The target is a bacterial dual OB-containing domain-containing protein.

Target sequence: MAYVKRIVCLANSCKPRGRCIAGKEMLATGEYGGWIRAVSARSTAEVSLFECEYRDGTIPVLMDIIDVPMRFAAPQDHQTENHVIDIGRWMKRGRLSWDELEELCEQPESIWINSDHTNQGQYDCISREEAATLGNSLMLIHKKDFTVEVTSRIWDGVRSRTYRGKFDHNGAHYNLSVTDPVVRDVFQEHKEGDYPLKDVYLCISLTEPYKEDGRCHKLVAAVIGNPPLRA

Starting nanobody sequence: QVQLVESGGGLVQPGGSLRLSCAASGFTFSEYIMNWVRQPPGKGLEWVSDITGRRQIKTYVDSVEGRFTIIRDNDKKMVYLQMTSLKTEDTAVYYCAKDIWTYGELVLQHEGQGTQVTVSS

This is the structural model for those sequences.
């Protein structure tokens, strides 16, 4: 049976064939519910640009309040927040204000489990077995200090850039990959280096296991500032 | 049975103001989003604004933001639309609605007869 979920968009990150769009439910009472991850029924699960398009041809941006047509809940392991989208136009209803973001934050002791890291990261991944003990894959946290690390290299005449987010949380230092396309757009012409940001909200996601290493990765899916980050 | 009764429409000059009212009965009013939608002459329905139940979070279509205010009184089971700085393009029949559905077209599950707003010099 089809239904509509009203969500505050807190992630809209790039995937190879579309977008990973997620947010917190706004209930009919105005209270906030849990996280919703919008997925397609395709095996890759991403939502296409056409599928998430508003009537005017634009797509969701962070902080949009959106009515999303849905078919059914489809939890997948630790990604318990998945709902399969239905055919239908997504409807922008408004925008969340900056002052309302703190209410949506989680207060975790750690960003899931701090057991492993990639060569370039810190506490940025966990095993499939560890992820299986978890019941969620999304969180919003507030950080007074957050650093965007930009690295680049040239491969066959094409500039390739990597963006990582560095921050402290409850005595642990994190270095996570950033998948927020706005961060790419803002920093694509910047020199390699560290760029501090103050007073940001971060949407952190935990992936399904990557084929390359079999591990679930922690990603910064959104960096929300005030004023908003702009390219 | 769900009943919604709109009132407060009329003829007004550009730049003028009106306050629309909607009296609701037949459901647990404070548990539902209440909507204003409108139908301009010769056009389909368009959503204008809604307001959540207990927390009364308000949302607006871009074209009316800053000019219209949605208000609800849960004790009296009333919803209002305070309209200011009215423009000729605001001319429409205005409906109060409890449940709306959007699959290509806006569909009202329960609505009143509507109230006419005409903005004309």
């Amino acid at each position: 049976m089809a239904y509509v979920k009203r969500i505050v968009c807190l992630a809209n990150s790039c995937k190879p064939r579309g977008r990973c769009i997620a947010g917190k439910e706004m209930l009919a009472t105005g209270e906030y519910g849990g996280w919703i991850r919008a997925v397609s029924a395709r095996s890759t699960a991403e939502v296409s640009l056409f599928e998430c398009e508003y009537r005017d041809g634009t797509i969701p941006v962070l902080m949009d309040i959106i009515d999303v047509p849905m078919r059914f809940a489809a939890p997948q392991d630790h990604q318990t927040e998945n709902h399969v989208i239905d055919i239908g136009r997504w409807m922008k209803r408004g925008r969340l204000s900056w002052d309302e973001l703190e209410e949506l934050c989680e207060q975790p002791e750690s960003i899931w489990i701090n057991s492993d890291h990639t060569n370039q990261g810190q506490y940025d991944c966990i095993s499939r077995e560890e992820a299986a003990t978890l019941g969620n894959s999304l969180m919003l946290i507030h950080k007074k200090d957050f650093t965007v690390e930009v690295t680049s290299r040239i491969w066959d005449g094409v500039r390739s850039r990597t963006y990582r987010g560095k921050f402290d949380h409850n005595g642990a230092h994190y270095n996570l990959s950033v998948t927020d396309p706005v961060v790419r757009d803002v920093f694509q012409e910047h020199k390699e280096g560290d760029y501090p940001l103050k007073d940001v909200y971060l949407c952190i996601s935990l992936t399904e296991p990557y084929k390359e290493d079999g591990r679930c990765h922690k990603l910064v899916a959104a960096v929300i500032g005030n004023p908003p980050l702009r390219a | 049975q769900v009943q919604l009764v709109e009132s407060g429409g009329g003829l007004v000059q550009p730049g003028g103001s009106l306050r629309l009212s909607c009296a609701a009965s037949g459901f647990t009013f404070s548990e539902y989003i209440m909507n204003w939608v409108r139908q301009p002459p010769g056009k389909g329905l368009e959503w204008v604004s809604d307001i959540t139940g207990r927390r009364q979070i308000k949302t607006y279509v871009d074209s009316v933001e800053g000019r219209f205010t949605i208000i609800r009184d849960n004790d009296k089971k009333m919803v209002y639309l305070q309209m200011t700085s009215l423009k000729t393009e605001d001319t429409a029949v205005y409906y109060c609605a409890k449940d709306i559905w959007t699959y290509g077209e806006l569909v009202l599950q329960h609505e009143g007869q509507g109230t006419q707003v005409t903005v004309s010099s």

Every structure and binding outcome here comes from computation, and none has been measured.

Problem 1. Binder I33 rests on target A28, while binder R55 touches the target's T29–E31 loop stretch and forms a salt bridge with its E103. Do I33->L and R55->N make a weaker binder?

Solution. Yes, it is predicted to be weaker, so the starting design remains the parent. The variant cannot be placed reliably. Losing the salt bridge may matter, but either mutation could be responsible.

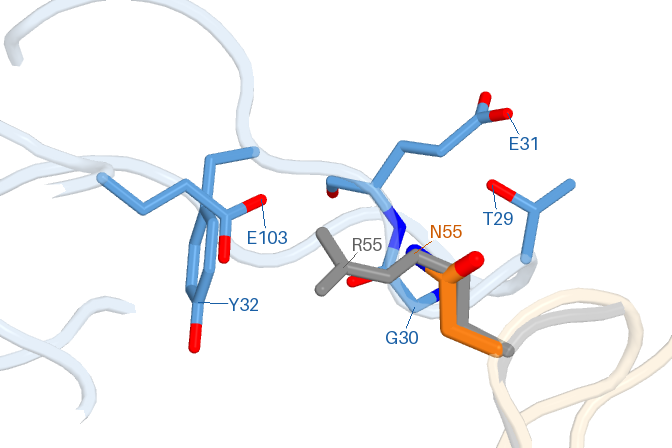
R55->N is overlaid on the parent's pose near target T29, E31 and E103, with the old side chain gray, the new one orange and target residues blue. The close-ups each come from a single predicted structure, whose polar contacts are dashed; the text goes by what most predictions agree on, which may be fewer bonds.

Problem 2. Binder E31 grazes target A28 and T29, and binder I57 lies against target M26 and G30. Determine whether the variant with E31->V and I57->H retains, exceeds or falls short of the parent's binding.

Solution. It falls far short in the prediction, with no dependable pose. Polar histidine may be a poor partner for the target's methionine, though its effect is not isolated.

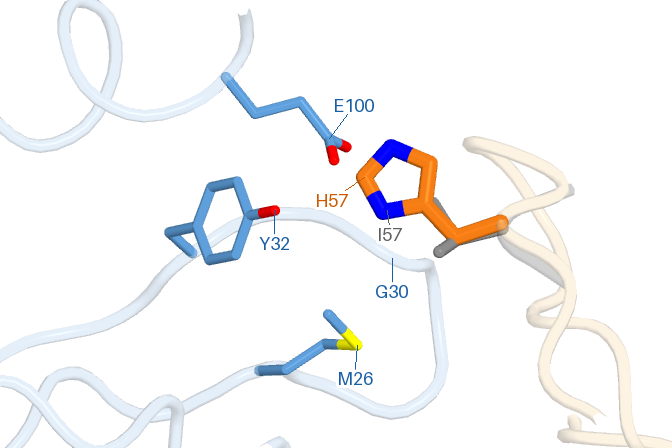
I57->H is overlaid on the parent's pose near target M26 and G30.

Problem 3. Binder R54 meets target T29 through packing and a backbone hydrogen bond, and pairs with target E31. Binder I57 touches target M26 and G30. Would R54->L with I57->L lose grip?

Solution. Yes, the modelled grip loosens, and the new contacts are uncertain. Removing arginine's charge or shifting the branch point at position 57 could each contribute.

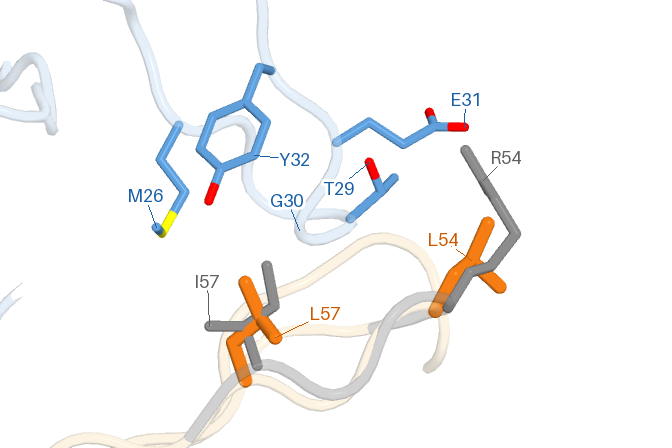
R54->L and I57->L appear with target M26, T29, G30 and E31.

Problem 4. Binder T59 leans on target R93 and hydrogen-bonds to its backbone. Explain briefly how T59->A changes binding.

Solution. It boosts predicted binding, and this variant becomes the parent. Alanine keeps the packing against R93 but gives up the hydrogen bond, so the contacts alone do not explain the gain. Perhaps a smaller side chain fits more easily, or the bond never repays the cost of stripping water from threonine's hydroxyl.

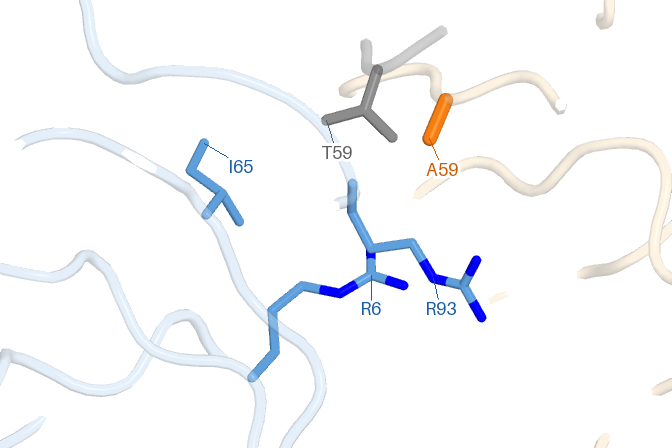
T59->A appears with target R6, I65 and R93.

Problem 5. Binder Y32 brushes target A28, whose backbone hydrogen-bonds to that of binder G53. Are Y32->D and G53->H together a help, a hindrance or neither?

Solution. They are a large predicted hindrance, leaving no convincing pose. Glycine permits close backbone approach, which histidine may block, although the new aspartate could also hurt.

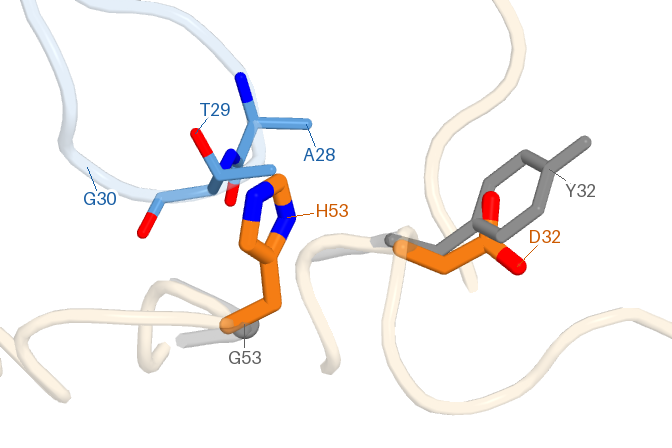
Y32->D and G53->H are overlaid on the parent's pose near target A28, T29 and G30.

Problem 6. Binder I33 contacts target A28, and binder W101 covers target A2, Y3 and V4. Do I33->S and W101->Y weaken binding?

Solution. Yes, computed binding is weaker, and the interface is unresolved. Both mutations reduce nonpolar surface, a plausible shared cost.

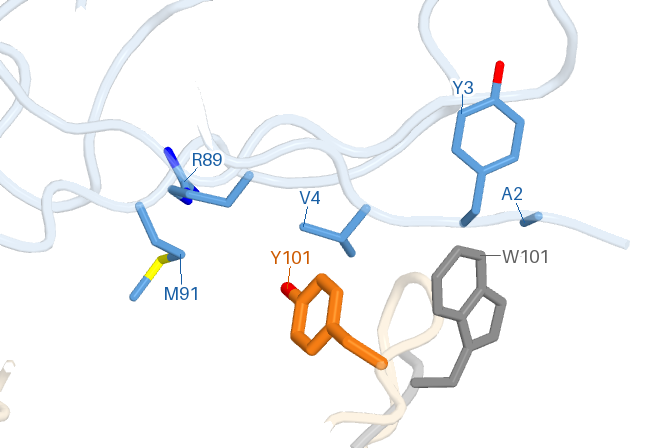
W101->Y appears with target A2, Y3 and V4.

Problem 7. Binder R54 holds target T29 and forms a salt bridge with target E31. Determine whether R54->K retains, exceeds or falls short of the parent's binding.

Solution. It roughly retains predicted binding and is not carried forward. Lysine preserves the packing and backbone bond with T29 without the salt bridge, suggesting that this bridge is dispensable.

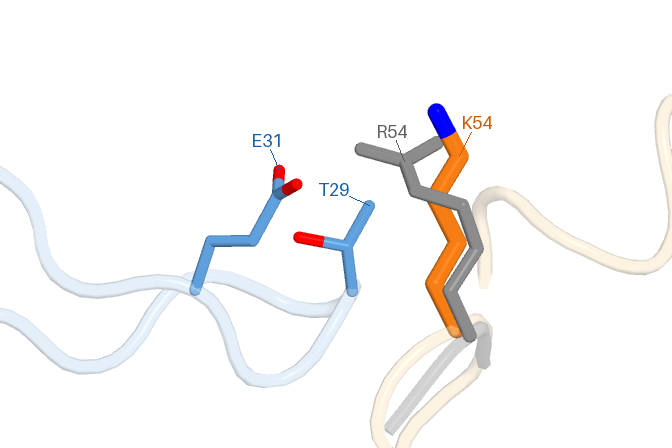
R54->K appears with target T29 and E31.

Problem 8. Binder D50 forms a salt bridge with target R6. If the D50->K variant were made, would it lose grip?

Solution. Yes, its predicted grip loosens greatly, and no trustworthy pose emerges. Lysine probably replaces attraction to the arginine with repulsion, while also needing more room.

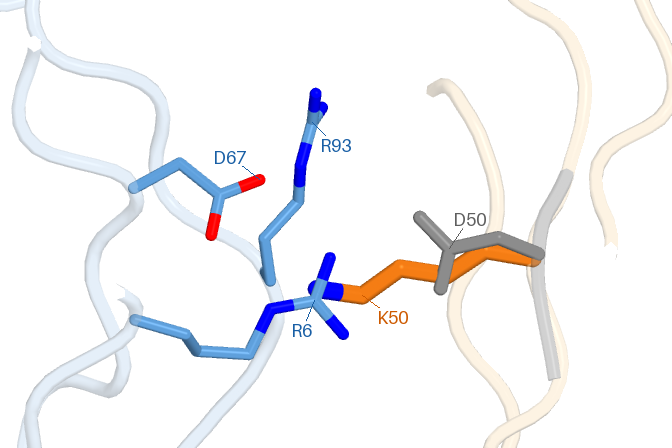
D50->K is overlaid on the parent's pose near target R6, D67 and R93.

Problem 9. Binder I57 sits against target M26 and G30, and in this parent binder Y103 rests on target A2. Explain how I57->F with Y103->N changes binding.

Solution. The pair greatly boosts predicted binding and joins T59->A in the new parent. F57 packs against target M26, I65 and R93, while N103 only skims target A2. Binder R55 gains packing against target Y32 and a salt bridge with target E100, and binder W101 loses its contact with A2. The aromatic ring plausibly fills a largely nonpolar patch on the target's strands better than isoleucine, but neither mutation is tested alone.

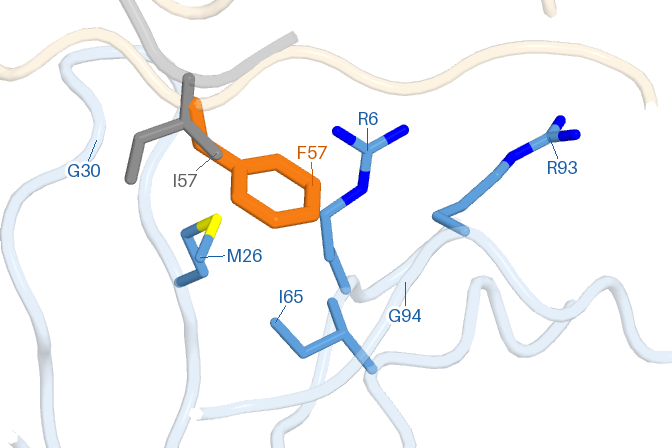
I57->F appears with target M26, I65 and R93.

Problem 10. Binder W101 now lies against target V4. What is your verdict on W101->F: help, hindrance or neither?

Solution. Neither, really: predicted binding is about the same, and the parent keeps tryptophan. Phenylalanine makes no lasting target contact, so the packing against V4 seems to contribute little.

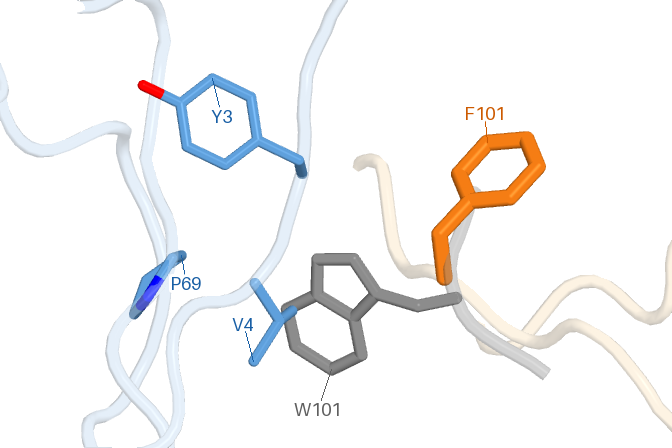
W101->F appears with target Y3, V4 and P69.

Problem 11. Binder T52 nestles against target A28 and G30, and binder G53 shares a backbone hydrogen bond with A28. Do T52->L and G53->Y make a weaker binder?

Solution. Yes, far weaker by prediction, with no reliable placement. Two larger side chains probably crowd the target loop and disrupt the backbone pairing.

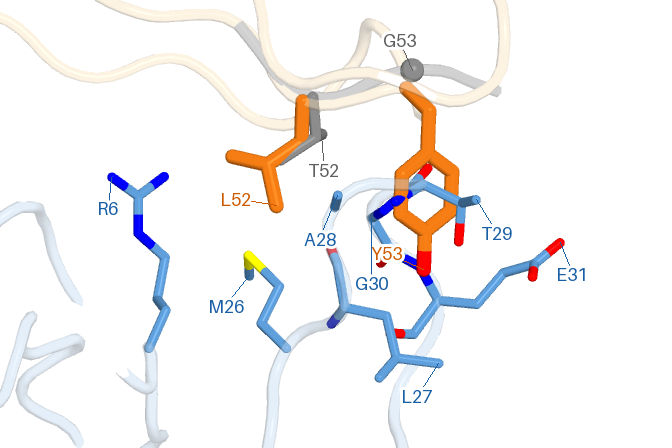
T52->L and G53->Y are overlaid on the parent's pose near target A28, T29 and G30.

Problem 12. Binder S30 lightly touches target T29, and binder I33 meets target A28. Determine whether S30->Y with I33->V retains, exceeds or falls short of the parent's binding.

Solution. It is predicted to fall far short, and its contacts cannot be assigned. Tyrosine may be too bulky beside the loop, while valine may pack less fully.

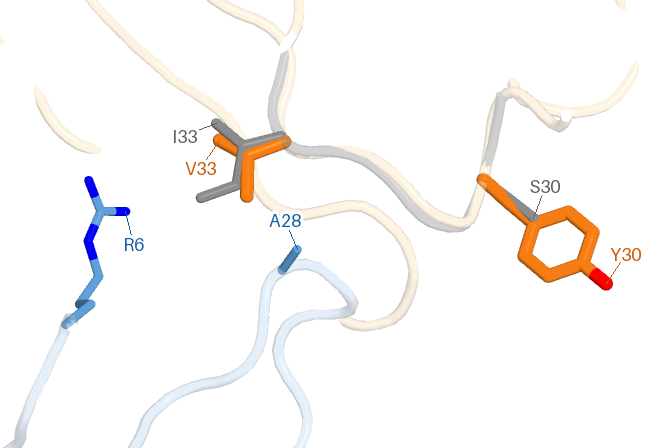
S30->Y and I33->V are overlaid on the parent's pose, with target R6 and A28 drawn.

Problem 13. Binder R54 still engages target T29 and E31. Would the R54->W variant lose grip?

Solution. Yes, the computed grip loosens sharply, with no settled pose. Since lysine manages without the salt bridge, the likelier problem is tryptophan's rigid bulk or the loss of positive charge altogether.

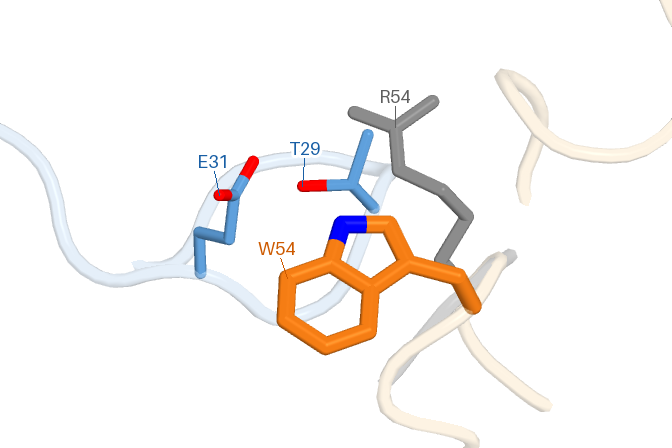
R54->W appears with target T29 and E31.

Problem 14. Binder T52 touches target A28 and G30, and binder A59 abuts target R93. Explain how T52->L with A59->E changes binding.

Solution. The pair severely erodes predicted binding and leaves the pose uncertain. Glutamate could in principle pair with R93, but both mutations add bulk where space may be limited.

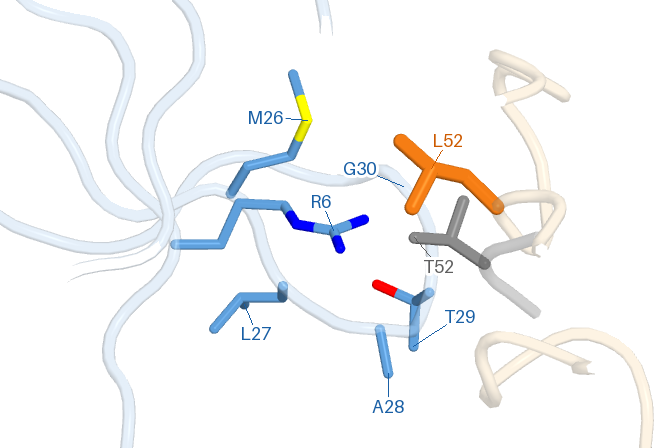
T52->L appears with target M26, A28 and G30.

Problem 15. Binder I33 rests on target A28, while binder L108 has no persistent target contact. Are I33->V and L108->I a help, a hindrance or neither?

Solution. They are a predicted hindrance. V33 still touches A28, and I108 makes no steady contact. Binder W101 loses target V4, while binder D50 is no longer close to the like-charged target D67. These shifts do not clearly explain the loss, though valine may fill its space less well.

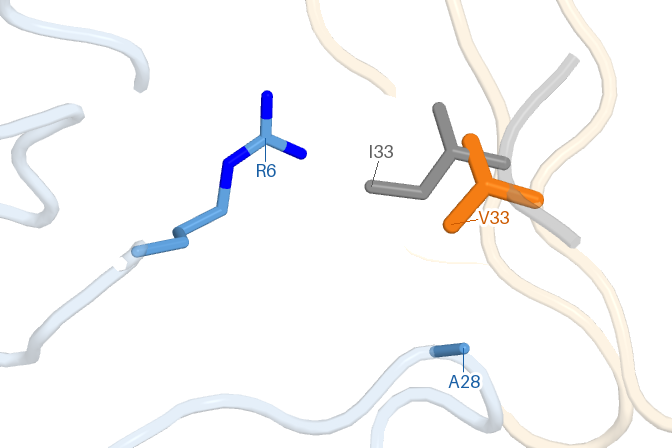
I33->V appears with target R6 and A28.

Problem 16. Binder T52 contacts target A28 and G30, and binder K58 just reaches target R93. Do T52->W and K58->W weaken binding?

Solution. Yes, modelled binding is much weaker, with no credible pose. Crowding at position 52 would fit both earlier leucine variants, but each of these trials includes a second mutation.

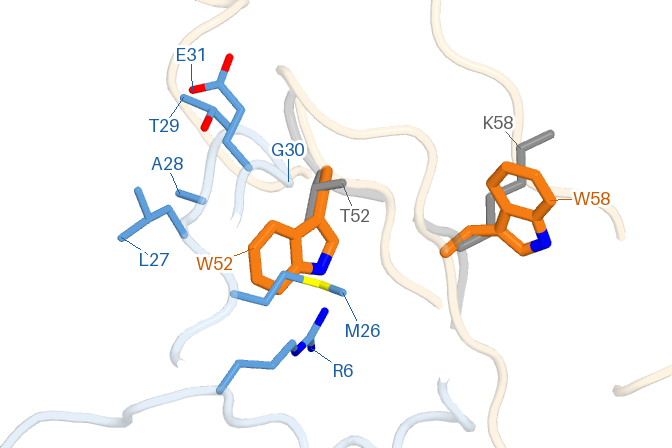
T52->W and K58->W are overlaid on the parent's pose near target M26, A28 and G30.

Problem 17. Binder D50 pairs with target R6 but also lies near the negative target D67. Determine whether D50->N retains, exceeds or falls short of the parent's binding.

Solution. It falls far short in the prediction and cannot be placed with confidence. Asparagine is similar in size but neutral, so attraction to R6 apparently outweighs any repulsion from D67, consistent with the D50->K result.

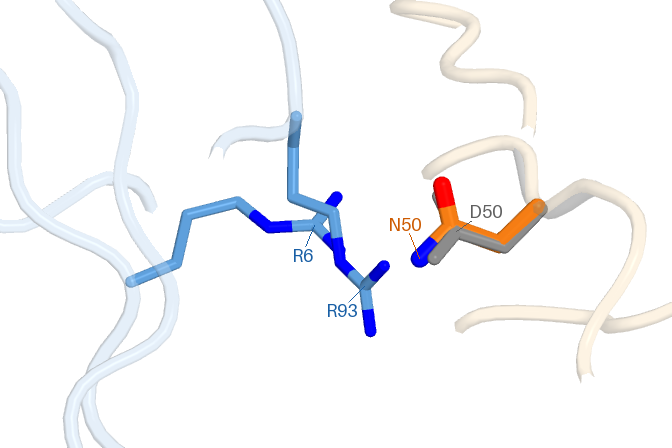
D50->N is overlaid on the parent's pose near target R6 and R93.

The best design comes from trial 9, carries T59->A, I57->F and Y103->N, and is predicted to bind far better than the start.

Final sequence: QVQLVESGGGLVQPGGSLRLSCAASGFTFSEYIMNWVRQPPGKGLEWVSDITGRRQFKAYVDSVEGRFTIIRDNDKKMVYLQMTSLKTEDTAVYYCAKDIWTNGELVLQHEGQGTQVTVSS

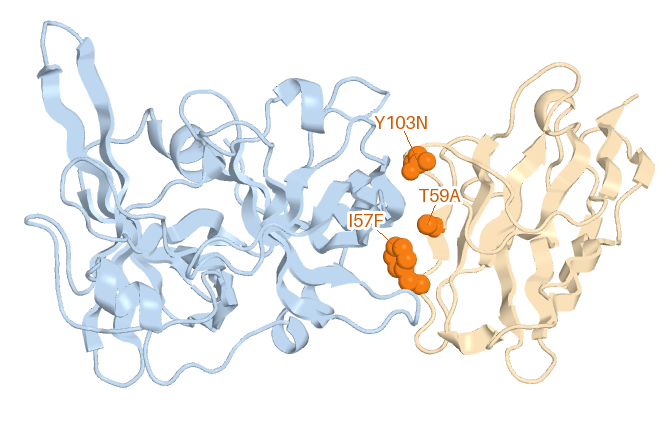
The final complex shows the target in pale blue and the binder in pale orange, with side chains that differ from the start as orange spheres.

The predictions favor a binder that pairs its backbone with the target loop at A28 and T29 and packs against the neighboring strands. Along the loop, they favor binder I33, small T52 and G53, and a flexible positive residue at 54. Binder R55 adds salt bridges to the target's helical E100 and E103.

Over the strands, they favor negative D50 facing target R6, aromatic F57 against target M26, I65 and R93, and small A59 joining binder W47 against R93. Binder position 101 accepts phenylalanine, and 103 appears not to need a ring.

Single mutations give the clearest warnings: avoid neutralizing or reversing the charge of binder D50, or placing tryptophan at 54. Paired mutations suggest, less firmly, avoiding bulk at binder positions 52 and 53 and leaving I33 unchanged.